# Reshaping a nanobody against the accessory protein TnpB

The surface this nanobody covered was a largely hydrophobic patch of β-strands and neighbouring loops, on the IS66 family insertion sequence element accessory protein TnpB from Lactobacillaceae.

Target sequence: MFPNINNMKIYLICGKTDLRKGIDGLAALVTEAFSLDAYDNAIFLFCGTRSNRFKALYWNKTGFVLQAH

Starting nanobody: QVQLQESGGGLVQAGGSLRLSCAASGRTDSIKLMGWFRKAPGKEREFVAAIIWSVGLTYYADSVKGRFAFSRDNAKNTVYLQMNSLKPEDTAVYYCVAVTKGGMVNIKEPEDGYWGQGTQVTVSS

Co-folded model of the target and the binder:
């Protein structure tokens, strides 16, 4: 389940990510790379090593939301 | 290096269907993302659809959602765009793109992609 992505930027984080990281760990990867105005209205996709698993992280104006798939 | 070759374009009546193909060759094991974009005369290049290679997740522009279907054949390093219920506003040159670069990639505006030559799709009313 994803937010409405039509008006959002979608970033793929290339390479394999340890999806056992929690929301704070994955958010740190984003906040180290972007200022707040750069990641507002954006979704970040982290791909796991196996089983077609990924996580989506986005900023909803008050905090990061993490969705697992 | 990745080389892309599109095919399957042509002239079709409104309401008709076409299937575009994009065959990848070269360093295809490094592909992270493949996508379809289109350019109509007098308009900016427009995102159509993308597939994230490692997980098979697909995204569509709202203007084509429900009418176009993106698929792949991993054995042939080929992706397809099935275009149904075509409209005159779908008339454009359609380009395939592959992204192999690491780091963060904006899937709707890939900056360092390998692009094919394009295939013309013309939808007559």

Numbering runs sequentially along each chain, not by an antibody scheme. At the start, the binder's CDR3 lay along a target strand, with G103, V105 and I107 hydrogen bonding backbone to backbone with target C14, L12 and I10. CDR2 covered the adjoining face around target L45 and F54. All the structures and outcomes here were computed, not measured.

Trial 1. The thing to know about S54Y + L57F, written S54→Y + L57→F, is that it left predicted binding about the same. In CDR2, S54 had grazed target C47 and N52, while L57 rested against target F54. The doubly aromatic variant could not be placed reliably, so its contacts were uncertain. The starting design remained the running best.

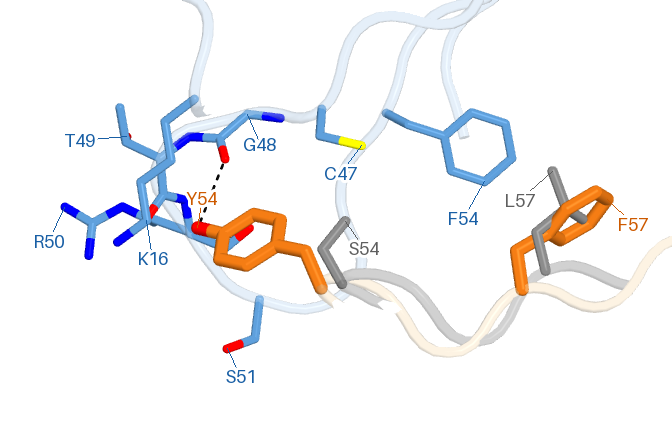
Binder S54→Y + L57→F near target C47, S51 and F54, with old side chains gray, new ones orange and target residues blue. Only one of the repeated predictions is pictured each time, with dashes for its possible hydrogen bonds; the text goes by what most predictions agree on, which may be fewer bonds.

Trial 2. Upon K108→Q in CDR3, the complex was predicted to form about as readily. Lysine had hydrogen bonded to the backbone of target I5, N6 and M8 and touched I10. Glutamine instead bonded to the I10 backbone, perhaps an even trade between polar contacts. K108 stayed.

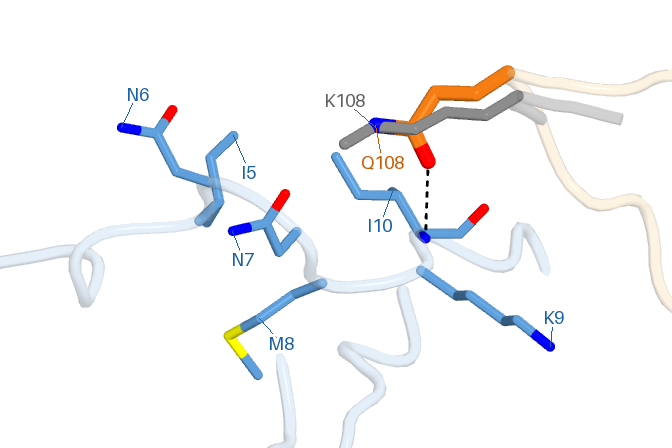
Binder K108→Q beside target I5, N6, M8 and I10.

Trial 3. V55→D + M104→E seemed to hurt predicted binding. V55 had leaned on target N52 and F54, and M104 on target Y11, I13, A33, F34 and F44. No dependable model of the complex emerged. Burying carboxylates against such greasy surfaces was probably costly, though neither could be blamed alone. Both were dropped.

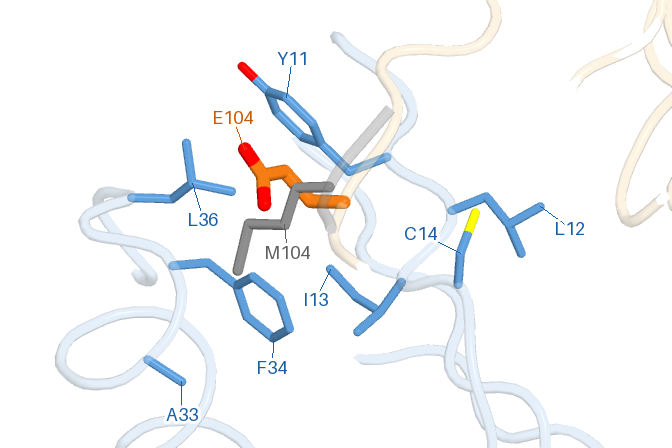
Binder M104→E near target Y11, I13, A33 and F34.

Trial 4. With L57→N in place, the binder was expected to hold the target much as before. Asparagine touched target F54 just as leucine had, suggesting that this contact did not require a hydrophobic side chain. The running best kept leucine.

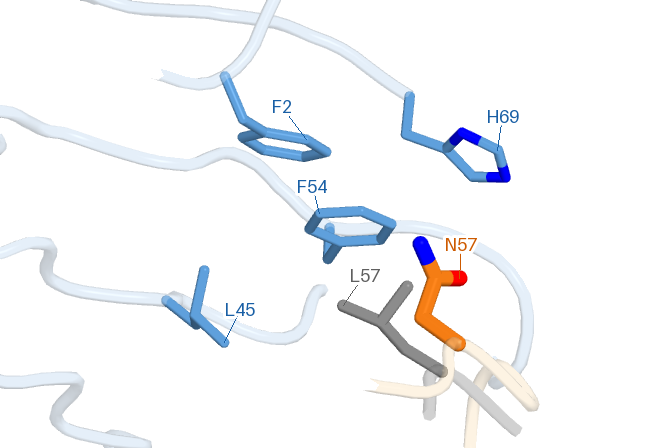
Binder L57→N beside target L45 and F54.

Trial 5. The news on V55→I + V105→I was that it strengthened the predicted interaction. I55 added target C47 and S51 to valine's contacts with N52 and F54. I105 kept the backbone bond to target L12 and the contact with C14, and now also nestled against L12. The slightly larger side chains plausibly filled spare room, and the pair entered the running best.

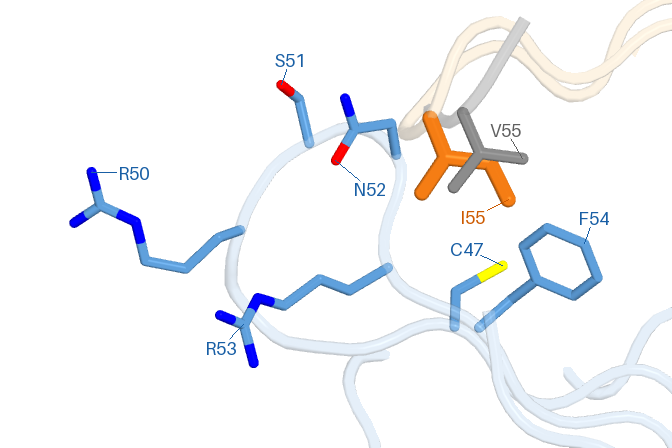
Binder V55→I among target C47, S51, N52 and F54.

Trial 6. Upon K32→Y + S54→E, the modelled complex formed more readily. In CDR1, tyrosine lay against target C14 as lysine had. E54 only brushed target C47, losing serine's faint touch on S51, and binder I55 lost S51 too. These contacts did not explain the gain, but both substitutions were carried forward.

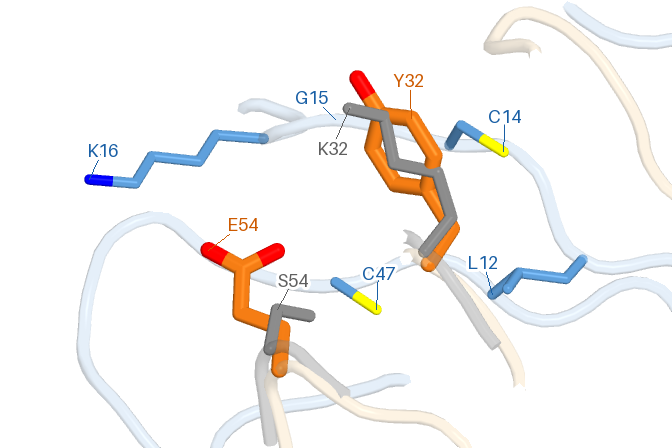
Binder K32→Y + S54→E near target C14, K16 and C47.

Trial 7. Y59→M in CDR2 seemed to help predicted binding. Methionine kept tyrosine's contacts with target I10 and L45 but gave up I5. Elsewhere, binder E54 gained a salt bridge with target K16, binder L57 reached target F2, and framework residue D62 hydrogen bonded to target N4. The flexible side chain may have let the surfaces settle together, and M59 joined the running best.

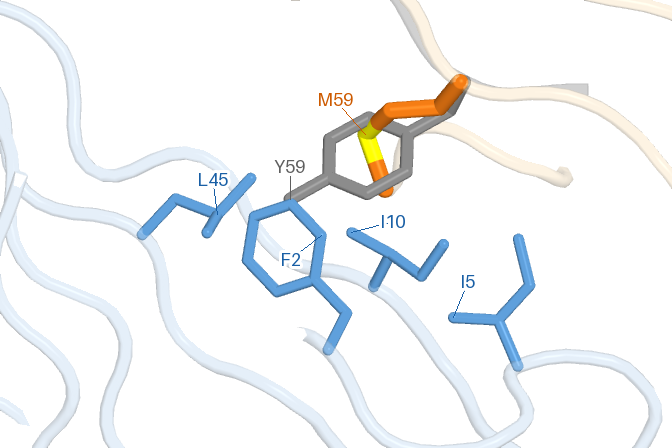
Binder Y59→M beside target I5, I10 and L45.

Trial 8. Once G103→L was introduced, the binder was predicted to grip about as before. Leucine preserved the backbone bond to target C14 and added a contact with target F34. There was apparently room for a side chain but little reward for this one, so glycine stayed.

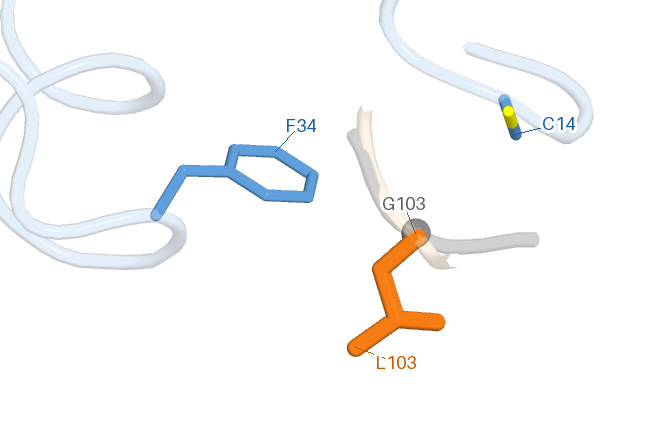
Binder G103→L with target C14 and F34.

Trial 9. The thing to know about M104→Y is that it strengthened the computed interaction. Methionine had by then been touching target Y11, I13, F34 and L36, and tyrosine kept all but I13. A rigid ring may have suited the aromatic Y11 and F34 better than a flexible chain did. Y104 became part of the running best.

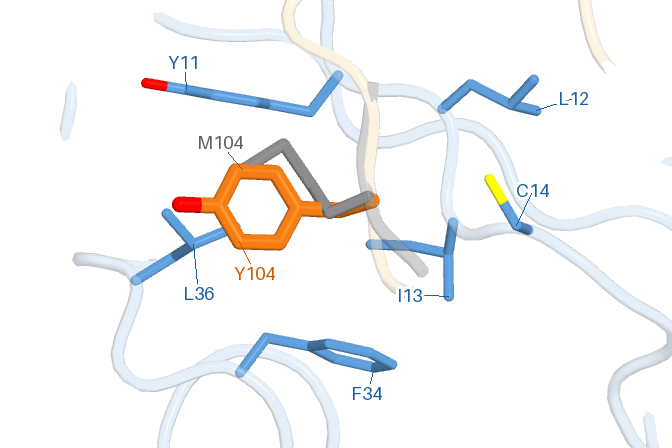
Binder M104→Y among target Y11, I13, F34 and L36.

Trial 10. Upon I107→V, the complex was expected to form about as readily. Valine held the backbone bond and packing with target I10 but no longer reached target L12. That reach seemed dispensable, although the running best retained isoleucine.

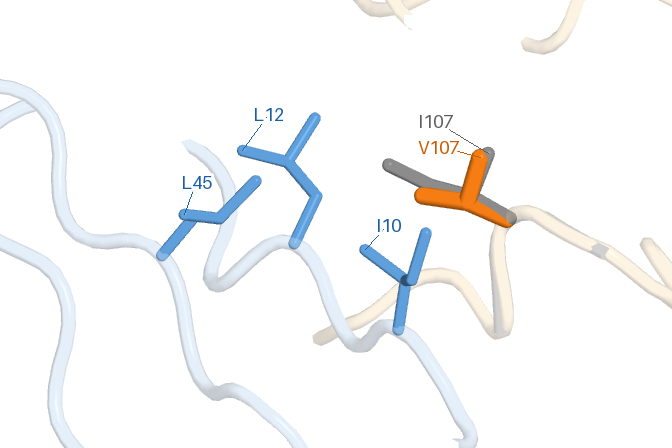
Binder I107→V beside target I10 and L12.

Trial 11. Y104→F + I107→D seemed to hurt predicted binding badly. Y104 had sat against target Y11, F34 and L36, and I107 against target I10 and L12, but the variant's position was too uncertain to read new contacts. A charge on that hydrophobic strand looked more disruptive than a lost hydroxyl, though this trial could not separate them. Neither was kept.

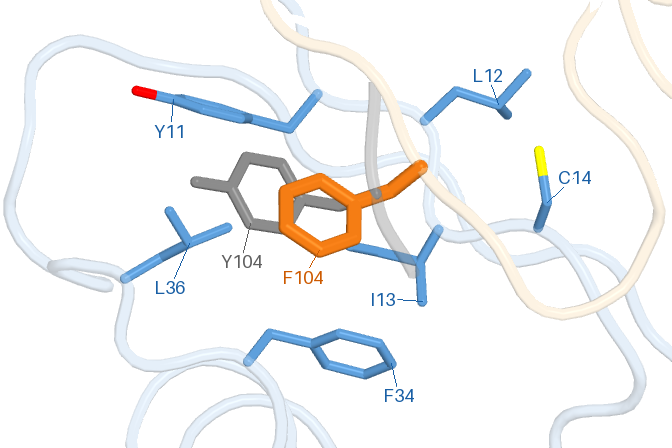
Binder Y104→F near target Y11, F34 and L36.

Trial 12. With I105→P in place, the binder was predicted to bind far more loosely. Isoleucine had hydrogen bonded to the backbone of target L12 and pressed against L12 and C14. The proline variant yielded no trustworthy arrangement. Proline lacks a backbone NH and fits β-strands poorly, so it probably broke the strand pairing. I105 stayed.

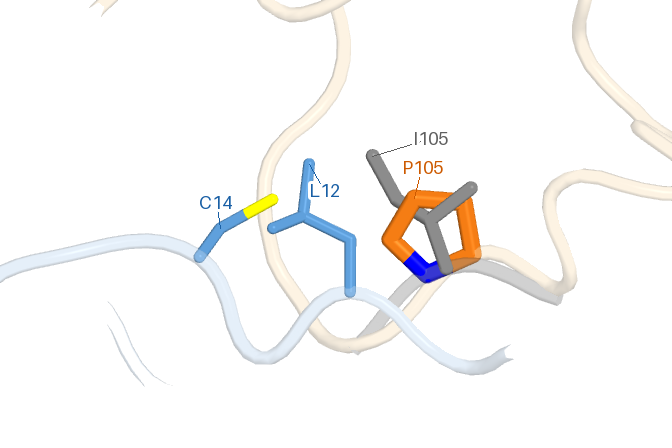
Binder I105→P beside target L12 and C14.

Trial 13. The news on I52→L + K108→Y was that it weakened the predicted interaction. In CDR2, leucine met target L12 as isoleucine had. Y108 still touched target I10 but lost lysine's bonds to the I5, N6 and M8 backbone, with no replacement. Binder M59 also lost target L45, and binder D62 lost target N6. Either substitution could have contributed, and both were discarded.

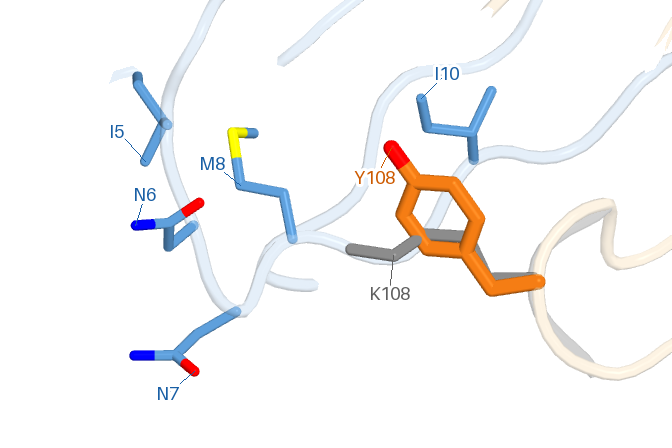
Binder K108→Y beside target I5, N6, M8 and I10.

Trial 14. Upon L57→Y + Y104→R, the modelled complex formed less readily. Y57 kept target F54 and added F2, while R104 kept target F34 and L36 but lost Y11. Replacing a ring with a charge in that hydrophobic patch was a plausible cause, though it was not isolated. The running best stood.

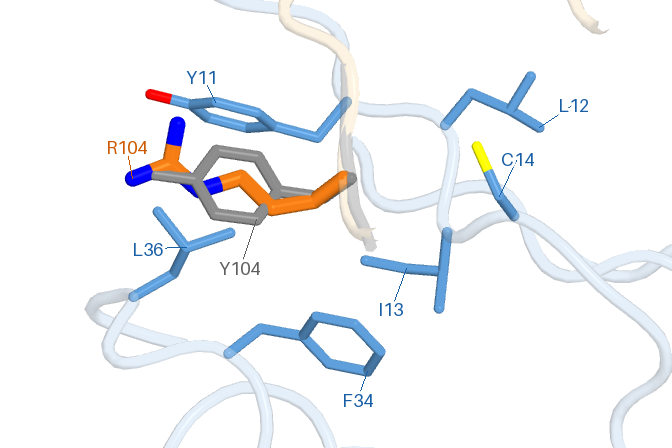
Binder Y104→R among target Y11, F34 and L36.

Trial 15. Y104→F alone seemed to matter little for predicted binding. Phenylalanine touched target Y11, F34 and L36 just as tyrosine had, so the hydroxyl appeared unnecessary. This also pointed to I107→D as the main problem in trial 11. Tyrosine was retained.

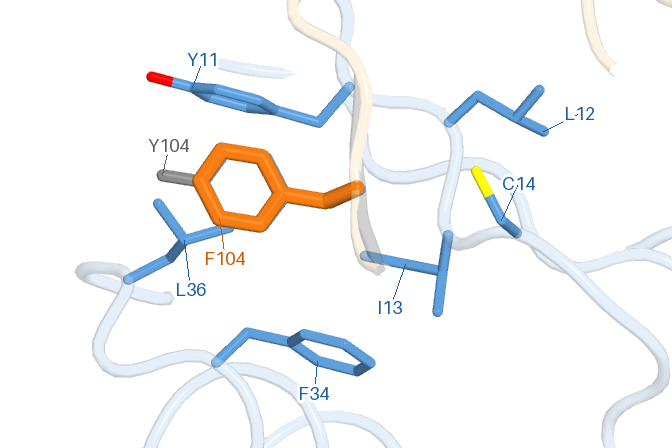
Binder Y104→F against target Y11, F34 and L36.

Trial 16. Once I105→M was introduced, the binder was expected to bind more loosely. Methionine kept the backbone bond and packing with target L12 but lost C14. Valine and isoleucine had both reached C14, and their β-branched shape probably suited the strand better. The substitution was dropped.

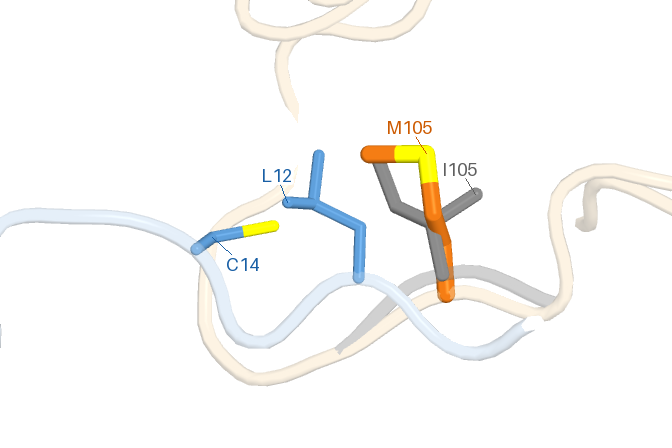
Binder I105→M beside target L12 and C14.

Trial 17. The thing to know about I55→V + Y104→M is that it weakened the computed interaction. Valine still touched target C47, N52 and F54, and methionine regained target I13 alongside Y11, F34 and L36. The contacts alone did not account for the decline, but it agreed with the preference for a ring in trial 9. Neither reversion was kept.

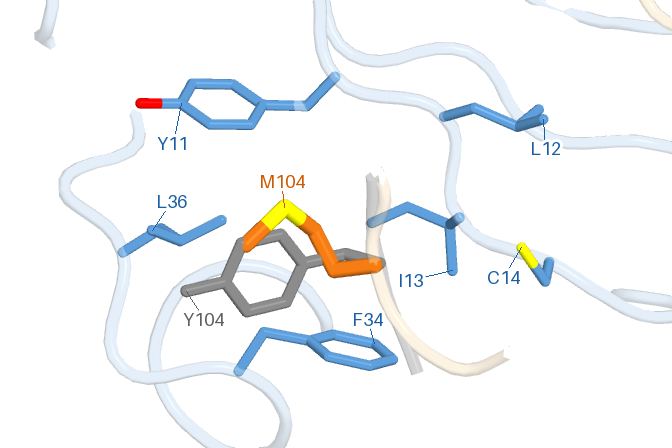
Binder Y104→M among target Y11, I13, F34 and L36.

The best design overall came from trial 9 and carried K32→Y + S54→E + V55→I + Y59→M + M104→Y + V105→I. It was predicted to bind far better than the start, with a confidently modelled interface.

Final nanobody: QVQLQESGGGLVQAGGSLRLSCAASGRTDSIYLMGWFRKAPGKEREFVAAIIWEIGLTMYADSVKGRFAFSRDNAKNTVYLQMNSLKPEDTAVYYCVAVTKGGYINIKEPEDGYWGQGTQVTVSS

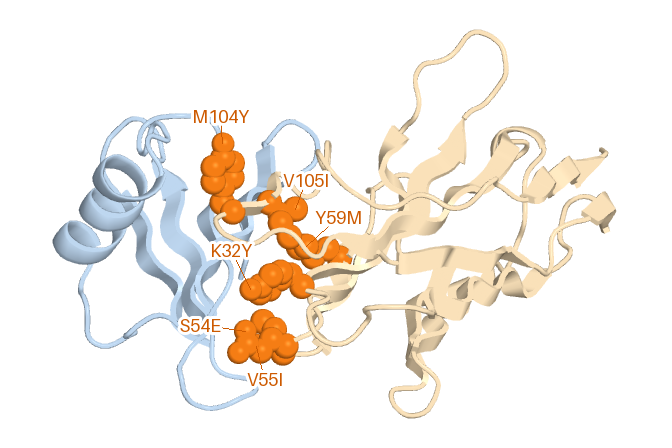
The whole final complex, with the target pale blue, the binder pale orange and side chains that differ from the start as orange spheres.

Above all, the predictions favored a binder whose CDR3 paired with the target strand at I10, L12 and C14, through the backbone of binder positions 107, 105 and 103. They favored β-branched hydrophobic side chains at 105 and 107, and an aromatic ring at 104 against target Y11, F34 and L36.

In CDR2, they favored methionine at 59 over target I10 and L45. Isoleucine at 55 against target C47 and F54, glutamate at 54 near target K16, and CDR1 tyrosine at 32 on target C14 also belonged to the best design, though each arrived with a partner. Binder position 57 tolerated asparagine, 103 leucine and 108 glutamine.

The predictions argued against proline or methionine at binder position 105 and aspartate at 107. Less certainly, since the evidence came from paired substitutions, they also discouraged a charge at 55 or 104 and trading the hydrogen bonds of 108 for a bulky ring.